User: The target is the RNase H domain of the gibbon ape leukemia virus Gag-Pol polyprotein: LPGVPTWYTDGSSFITEGKRRAGAPIVDGKRTVWASSLPEGTSAQKAELVALTQALRLAEGKNINIYTDSRYAFATAHIHGAIYKQRGLLTSAGKDIKNKEEILALLEAIHLPRRVAIIHCPGHQRGSNPVATGNRRADEAAKQAAL

The starting minibinder is: QDEEALEALFEDLIGLAKALGFSKKQVKRFEKFLERVKYEKNFIKMVQLITQKLFEIYDEMNQ

Folding the sequences together gives this model.
């Protein structure tokens, strides 16, 4: 969306000292808007979904762009979102969906912003443009939140 | 770790197909489609193709 605020999300999950630690941040061009550690054992995919969901919740009633470098979270939001928009909420019976709870939370949160664009960006870009810088800030914040 | 992300996505999508009521044959058809579409180099195009296939099979169920 042109001319609206932009947030950058990320989720990290990594093993340190034998424990899987995870963190989820939301940053803008200046500061960390929100960040949290996630329970031990949280997968990278869950962390990405949690971060995106929280960004949508904090954007309730706002017009906003939200960037993610997660192909998983981006595709999940768009594919499941399209199915729900056209056919309604049908995943309640999806027993085989690994991250079902996180996906359902994401889909409920998608309707909270007034207008939103969820945009995929490549991760770990080196440039000084706002997208590359925002993604690097989100990546650092996720790692800090997980420790 | 694109491979890990795609694997997780495809597992979730197969679960979604089952939740939508796809028959065993329709789930297998969707699985074969996913094996082909994973080689699409344009990520946004891949997402669009998956969405279109889900609607295609779903709409066949309801005709």
């Amino acid at each position: 969306l042109p001319g609206v605020p932009t947030w950058y999300t990320d989720g990290s999950s990594f093993i340190t000292e034998g424990k899987r630690r995870a963190g989820a941040p939301i940053v803008d061009g200046k500061r960390t808007v929100w960040a949290s550690s996630l329970p031990e054992g949280t997968s990278a995919q869950k962390a990405e979904l949690v971060a995106l969901t929280q960004a949508l919740r904090l954007a309730e009633g706002k017009n906003i762009n939200i960037y993610t470098d997660s192909r998983y979270a981006f595709a999940t939001a768009h594919i499941h979102g399209a199915i729900y928009k056209q056919r309604g909420l049908l995943t309640s019976a999806g027993k085989d969906i690994k991250n079902k709870e996180e996906i359902l939370a994401l889909l409920e949160a998608i309707h909270l912003p007034r207008r939103v664009a969820i945009i995929h960006c490549p991760g770990h870009q080196r440039g000084s443009n706002p997208v590359a810088t925002g993604n690097r800030r989100a990546d650092e914040a996720a790692k800090q939140a997980a420790l | 770790q694109d491979e890990e992300a795609l694997e997780a996505l495809f597992e979730d999508l197969i679960g979604l197909a089952k939740a939508l009521g796809f028959s065993k044959k329709q789930v297998k058809r969707f699985e074969k489609f996913l094996e082909r579409v994973k080689y699409e180099k344009n990520f946004i195009k891949m997402v669009q193709l998956i969405t279109q296939k889900l609607f295609e099979i779903y709409d066949e169920m309801n005709q």

Where do they meet?

Reply: Binder helices 1 and 3 cover a hydrophobic target patch around Phe74, Ala75, Ile79 and Ile83, bordered by positively charged Arg71, Arg87 and Lys98. Every structure here, and every gain, loss or lack of change, is computed rather than measured.

User: What about a binder with glutamate in place of Asp2, aspartate in place of Glu4, isoleucine in place of Val47 and serine in place of Gln48? Asp2 touches target Arg71, and Val47 covers Phe74, Ala75 and Ile79.

Reply: Predicted affinity decreases, so the start remains the running best. Ile47 adds target His78 and Glu2 pairs with Arg71, but binder Asp59 loses its salt bridge to Arg87. The larger isoleucine may displace helix 3.

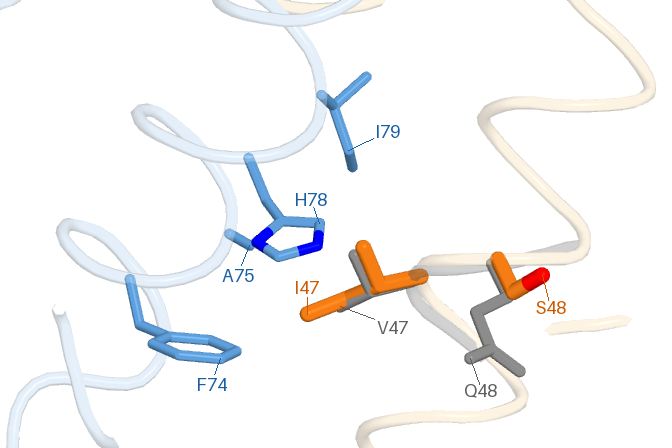
Isoleucine in place of Val47 and serine in place of Gln48 (old side chains gray, new orange), with target Phe74, Ala75, His78 and Ile79 (blue). Each close-up shows one of several predicted models, with close polar atoms joined by dashes; the discussion ignores those that don't recur across predictions.

User: And glycine in place of Ala5, with asparagine in place of Asp12? Asp12 contacts target Ile97 and Ile103 and hydrogen-bonds to Tyr72 and the Lys98 backbone.

Reply: Predicted binding is slightly improved, and both carry forward. Asn12 keeps both hydrogen bonds and rests against Ile97 and Lys98. A neutral amide may suit these partly hydrophobic surroundings, though the glycine could also contribute.

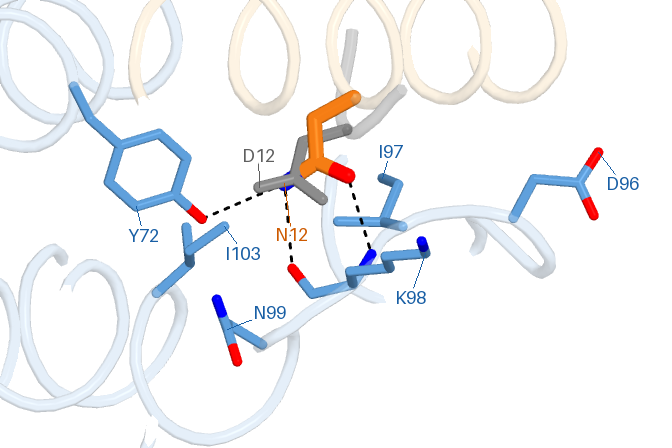
Asparagine in place of Asp12, near target Tyr72, Ile97, Lys98 and Ile103.

User: What about alanine in place of Gly15 and phenylalanine in place of Met46? Gly15 grazes target Asp96 and Ile97; Met46 has no lasting contact.

Reply: The pair is predicted to be neutral and is not kept. Ala15 sits against both residues, but binder Lys18 loses its salt bridge to Asp96, perhaps offsetting that gain.

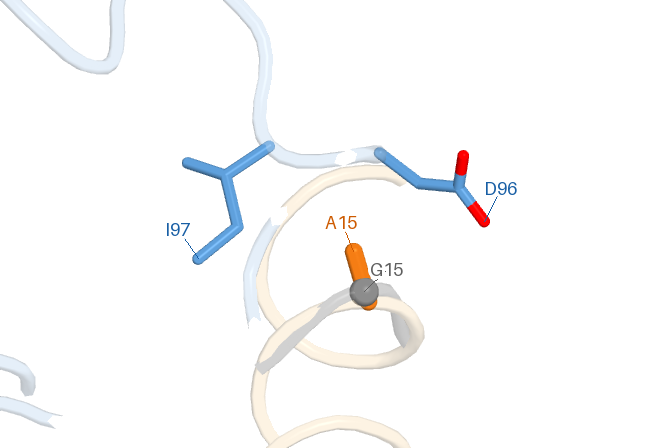
Alanine in place of Gly15, beside target Asp96 and Ile97.

User: How about serine in place of Gln1, leucine in place of Ala8 and arginine in place of Lys38? Only Ala8 engages the target, at Gln45 and Tyr72.

Reply: Predicted affinity increases, making this the running best. Leu8 also reaches target Lys98, and the Ser1 backbone hydrogen-bonds to Gln45. Leucine plausibly fills space that alanine leaves empty, although its effect is not isolated.

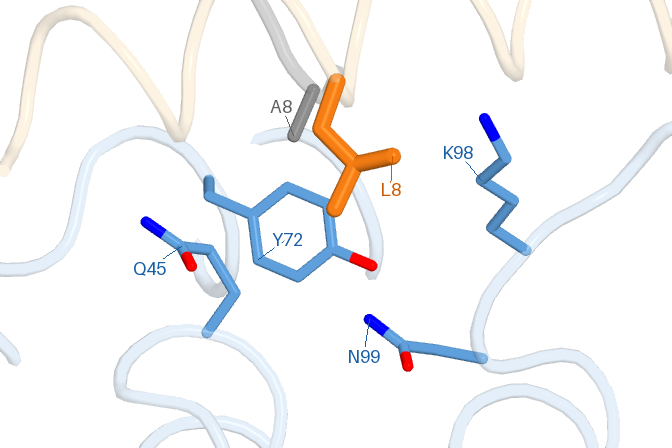
Leucine in place of Ala8, among target Gln45, Tyr72 and Lys98.

User: What happens with phenylalanine in place of both Asp2 and Leu9, and tyrosine in place of Thr51? Asp2 pairs with target Arg71, Leu9 touches Ala75, and Thr51 skims Ile79 and Ala82.

Reply: This is expected to hurt greatly and is dropped. The binder cannot be placed reliably, so its new contacts are unknown. Three added rings may be too bulky here.

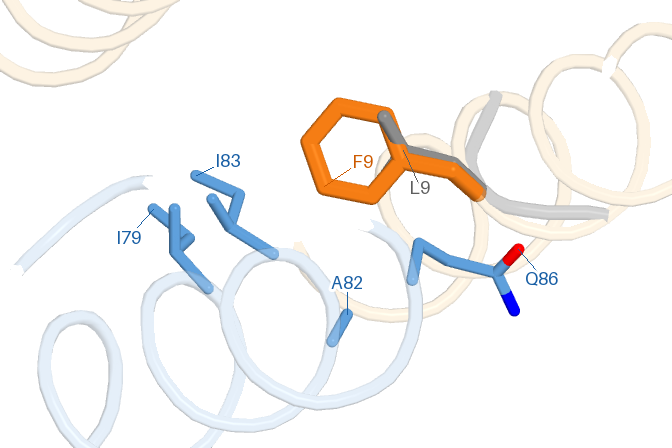
Phenylalanine in place of Leu9, with the old binder overlaid on the new pose near target Ile79, Ala82, Ile83 and Gln86.

User: And tyrosine in place of Gly5, valine in place of both Leu8 and Ile50, and asparagine in place of Leu16? Leu8 meets target Gln45, Tyr72 and Lys98, Leu16 meets His80 and Ile83, and Ile50 meets Ile79.

Reply: Predicted binding is reduced; the running best stands. Tyr5 lies against target Arg71 and Tyr72, Asn16 against His80 and Leu90, and both valines keep their partners. Smaller or more polar side chains at 8, 16 and 50 probably bury less hydrophobic surface.

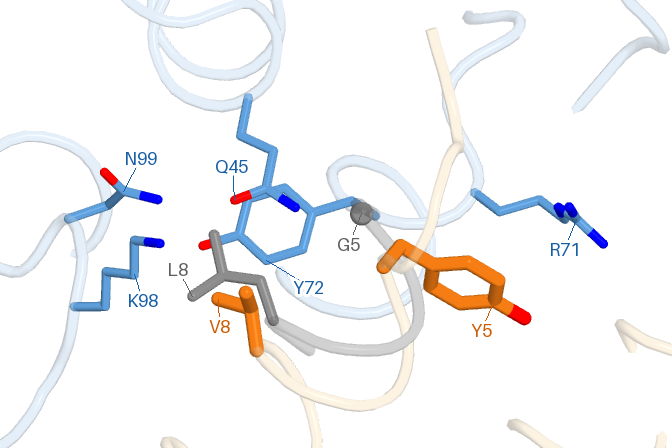
Valine in place of Leu8 and tyrosine in place of Gly5, near target Gln45, Arg71, Tyr72 and Lys98.

User: What about aspartate in place of Tyr58, which leans on target Arg87, and glutamine in place of Asn62, which has no partner?

Reply: Predicted binding is essentially unchanged, and neither is retained. Asp58 forms a salt bridge to Arg87 while binder Asp59 loses its own, apparently an even trade.

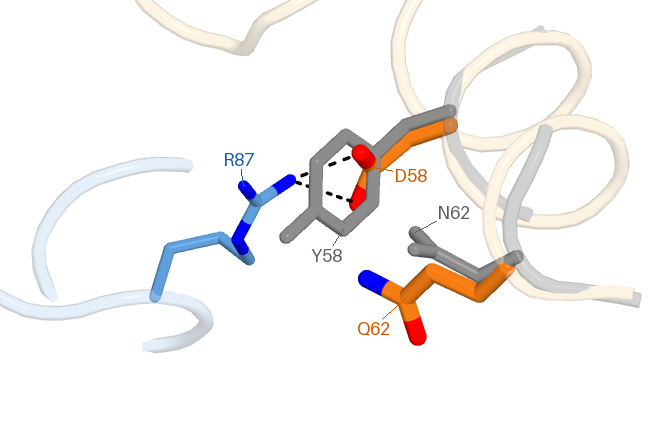
Aspartate in place of Tyr58 and glutamine in place of Asn62, with target Arg87.

User: Consider alanine in place of Gly15, glycine in place of Ala19, glutamine in place of Glu35 and leucine in place of Phe55. Ala19 touches target Ala93; Phe55 spans Ala82, Ile83, Gln86 and Arg87.

Reply: This candidate is predicted to be beneficial, and all four carry forward. Ala15 meets target Ile97, Leu55 keeps Ile83 and Gln86, and binder Leu16 shifts to Thr91. Helix 1 may settle better against that target loop. Ala15 also appears in a neutral candidate, so it cannot simply take the credit.

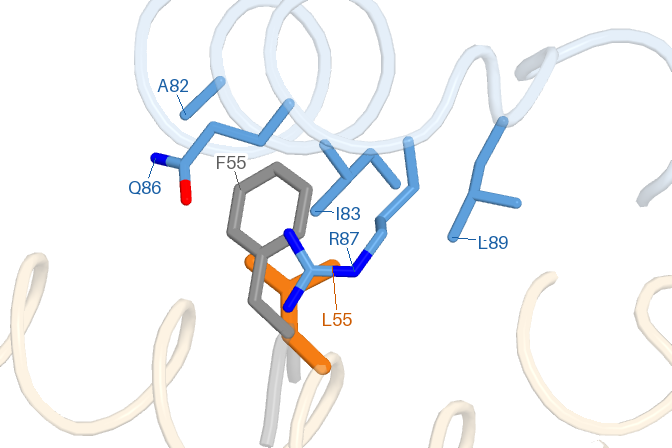
Leucine in place of Phe55, near target Ala82, Ile83, Gln86 and Arg87.

User: And glycine in place of Ala15, alanine in place of Gly19, aspartate in place of Tyr58 and glutamate in place of Asp59? Ala15 contacts target Ile97, and Asp59 pairs with Arg87.

Reply: Predicted affinity is lower, so none is kept. Asp58 takes over the salt bridge, Glu59 finds no partner, and Gly15 only brushes Ile97. Since a similar bridge exchange looks neutral earlier, the reversions at 15 and 19 are the likelier cause.

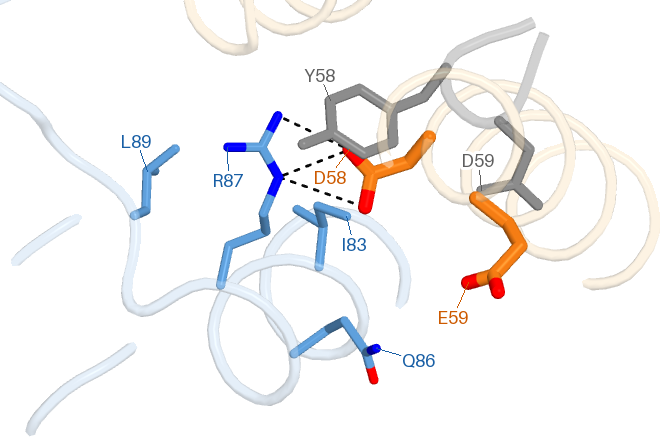
Aspartate in place of Tyr58 and glutamate in place of Asp59, near target Ile83, Gln86 and Arg87.

User: What about tryptophan in place of both Leu8 and Ile50, with phenylalanine in place of Leu16? Leu8 touches target Gln45, Tyr72 and Lys98, Ile50 touches Ile79, and Leu16 touches Thr91.

Reply: Predicted affinity decreases sharply, and the running best stays. Trp8 keeps its neighbors and Phe16 gains several, including target His80 and Ile97, but Trp50 loses Ile79. Binder Val47 and Leu54 also lose contacts, suggesting that bulk unseats helix 3.

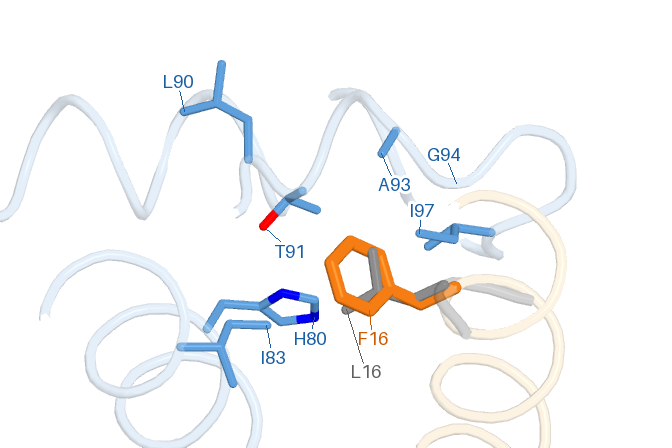
Phenylalanine in place of Leu16, among target His80, Ile83, Leu90, Thr91 and Ile97.

User: How about alanine in place of Met61 and glutamine in place of Asn62? Neither original residue steadily touches the target.

Reply: Predicted affinity is about the same, and they are not adopted. The replacements also stay clear of the target, which probably explains it.

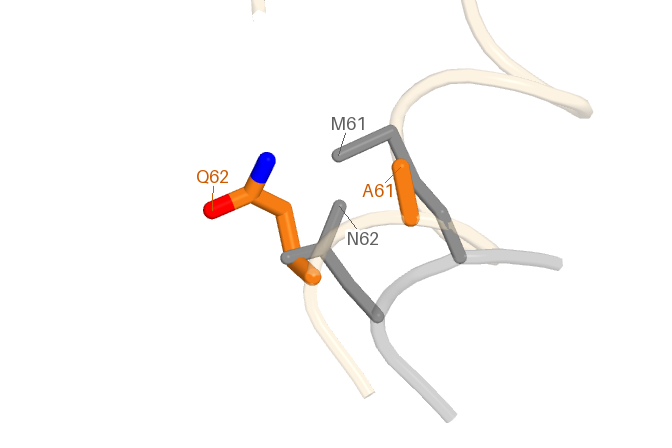
Alanine in place of Met61 and glutamine in place of Asn62, with no target residue nearby.

User: And glutamine in place of both Leu8 and Glu11, with arginine in place of Met46? Leu8 lies against target Gln45, Tyr72 and Lys98, Glu11 pairs with Lys98, and Met46 grazes Arg71.

Reply: These are predicted to be deleterious and are discarded. Gln8 hydrogen-bonds to target Tyr72 and Asn99, but the Lys98 salt bridge disappears and Arg46 brings positive charge near Arg71. Those electrostatic costs may outweigh the new bonds.

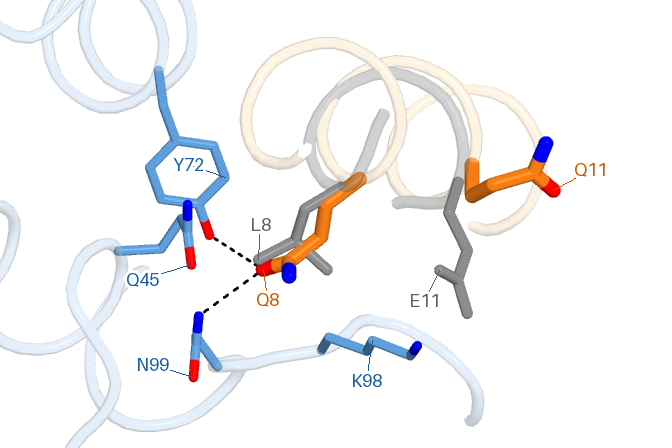
Glutamine in place of Leu8 and Glu11, near target Gln45, Tyr72, Lys98 and Asn99.

User: Consider tryptophan in place of Leu6, glutamine in place of Glu11, serine in place of Leu16 and leucine in place of Phe43. Glu11 pairs with target Lys98, Leu16 touches Thr91, and Phe43 contacts Arg71, Phe74 and His120.

Reply: Predicted binding is greatly reduced; nothing carries forward. Trp6 rests on target Arg71, Ser16 hydrogen-bonds to His80, and Leu43 keeps the same partners. Losing the Glu11 salt bridge and hydrophobic bulk at 16 and 43 could all contribute.

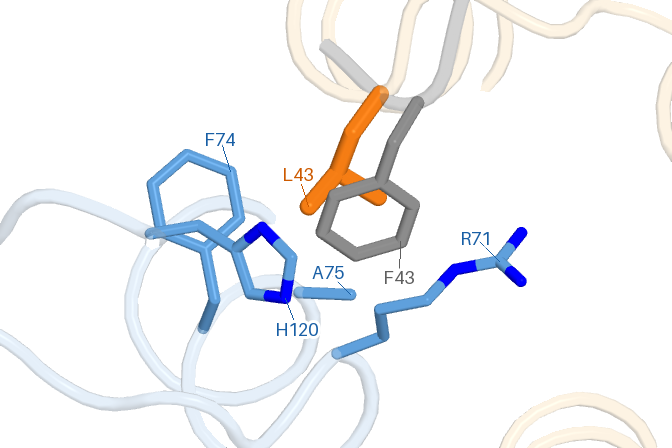
Leucine in place of Phe43, beside target Arg71, Phe74 and His120.

User: What about serine in place of Leu16, isoleucine in place of Leu20, tyrosine in place of Thr51 and arginine in place of Asp59? Leu16 meets target Thr91, Asp59 pairs with Arg87, and the others make only glancing contacts.

Reply: Predicted affinity is far lower, so the running best holds. Ser16 and Tyr51 hydrogen-bond to target His80 and Gln86 respectively, and Ile20 touches Leu89. However, the Arg87 salt bridge vanishes and binder Leu55 loses Ile83 and Gln86. The new contacts seemingly cannot repay those losses.

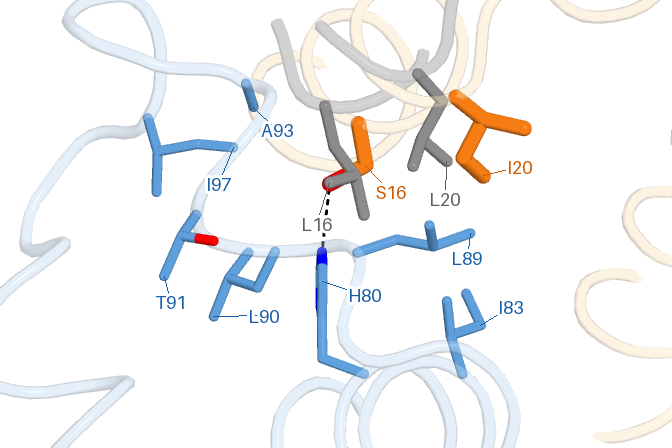
Serine in place of Leu16 and isoleucine in place of Leu20, near target His80, Leu89, Leu90 and Thr91.

User: Which design is best overall?

Reply: The candidate that introduces Leu55, with a confidently modelled interface and far higher predicted affinity than the start: SDEEGLELLFENLIALAKGLGFSKKQVKRFEKFLQRVRYEKNFIKMVQLITQKLLEIYDEMNQ

It carries Ser1, Gly5, Leu8, Asn12, Ala15, Gly19, Gln35, Arg38 and Leu55.

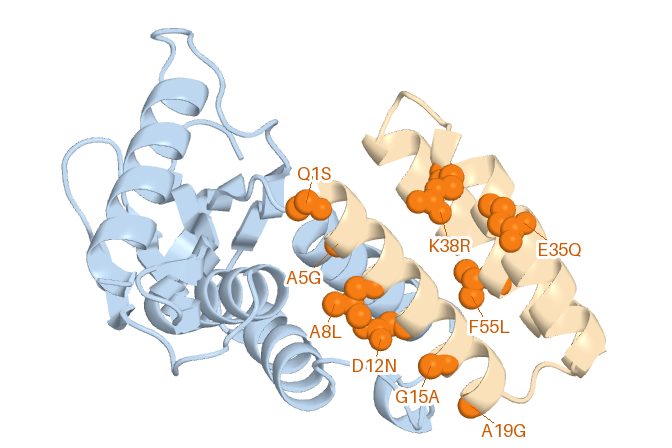
The final complex, with the target pale blue, the binder pale orange and side chains that differ from the start as orange spheres.

User: What does this target want from a binder?

Reply: The predictions favor a hydrophobic center, with binder Leu9, Leu13, Phe43, Ile44, Val47, Ile50, Leu54 and Leu55 covering target Phe74, Ala75, Ile79 and Ile83. Along helix 1, they favor leucines at 8 and 16, an amide at 12 bonding to the target's Lys98 backbone, and small residues at 15 and 19. At the edges, acidic Glu11 and Asp59 complement target Lys98 and Arg87.

They disfavor crowding the interface with added aromatics, polar residues at 16, and positive charge facing target Arg71 or Arg87. Because the substitutions come in groups, each of these preferences remains an inference.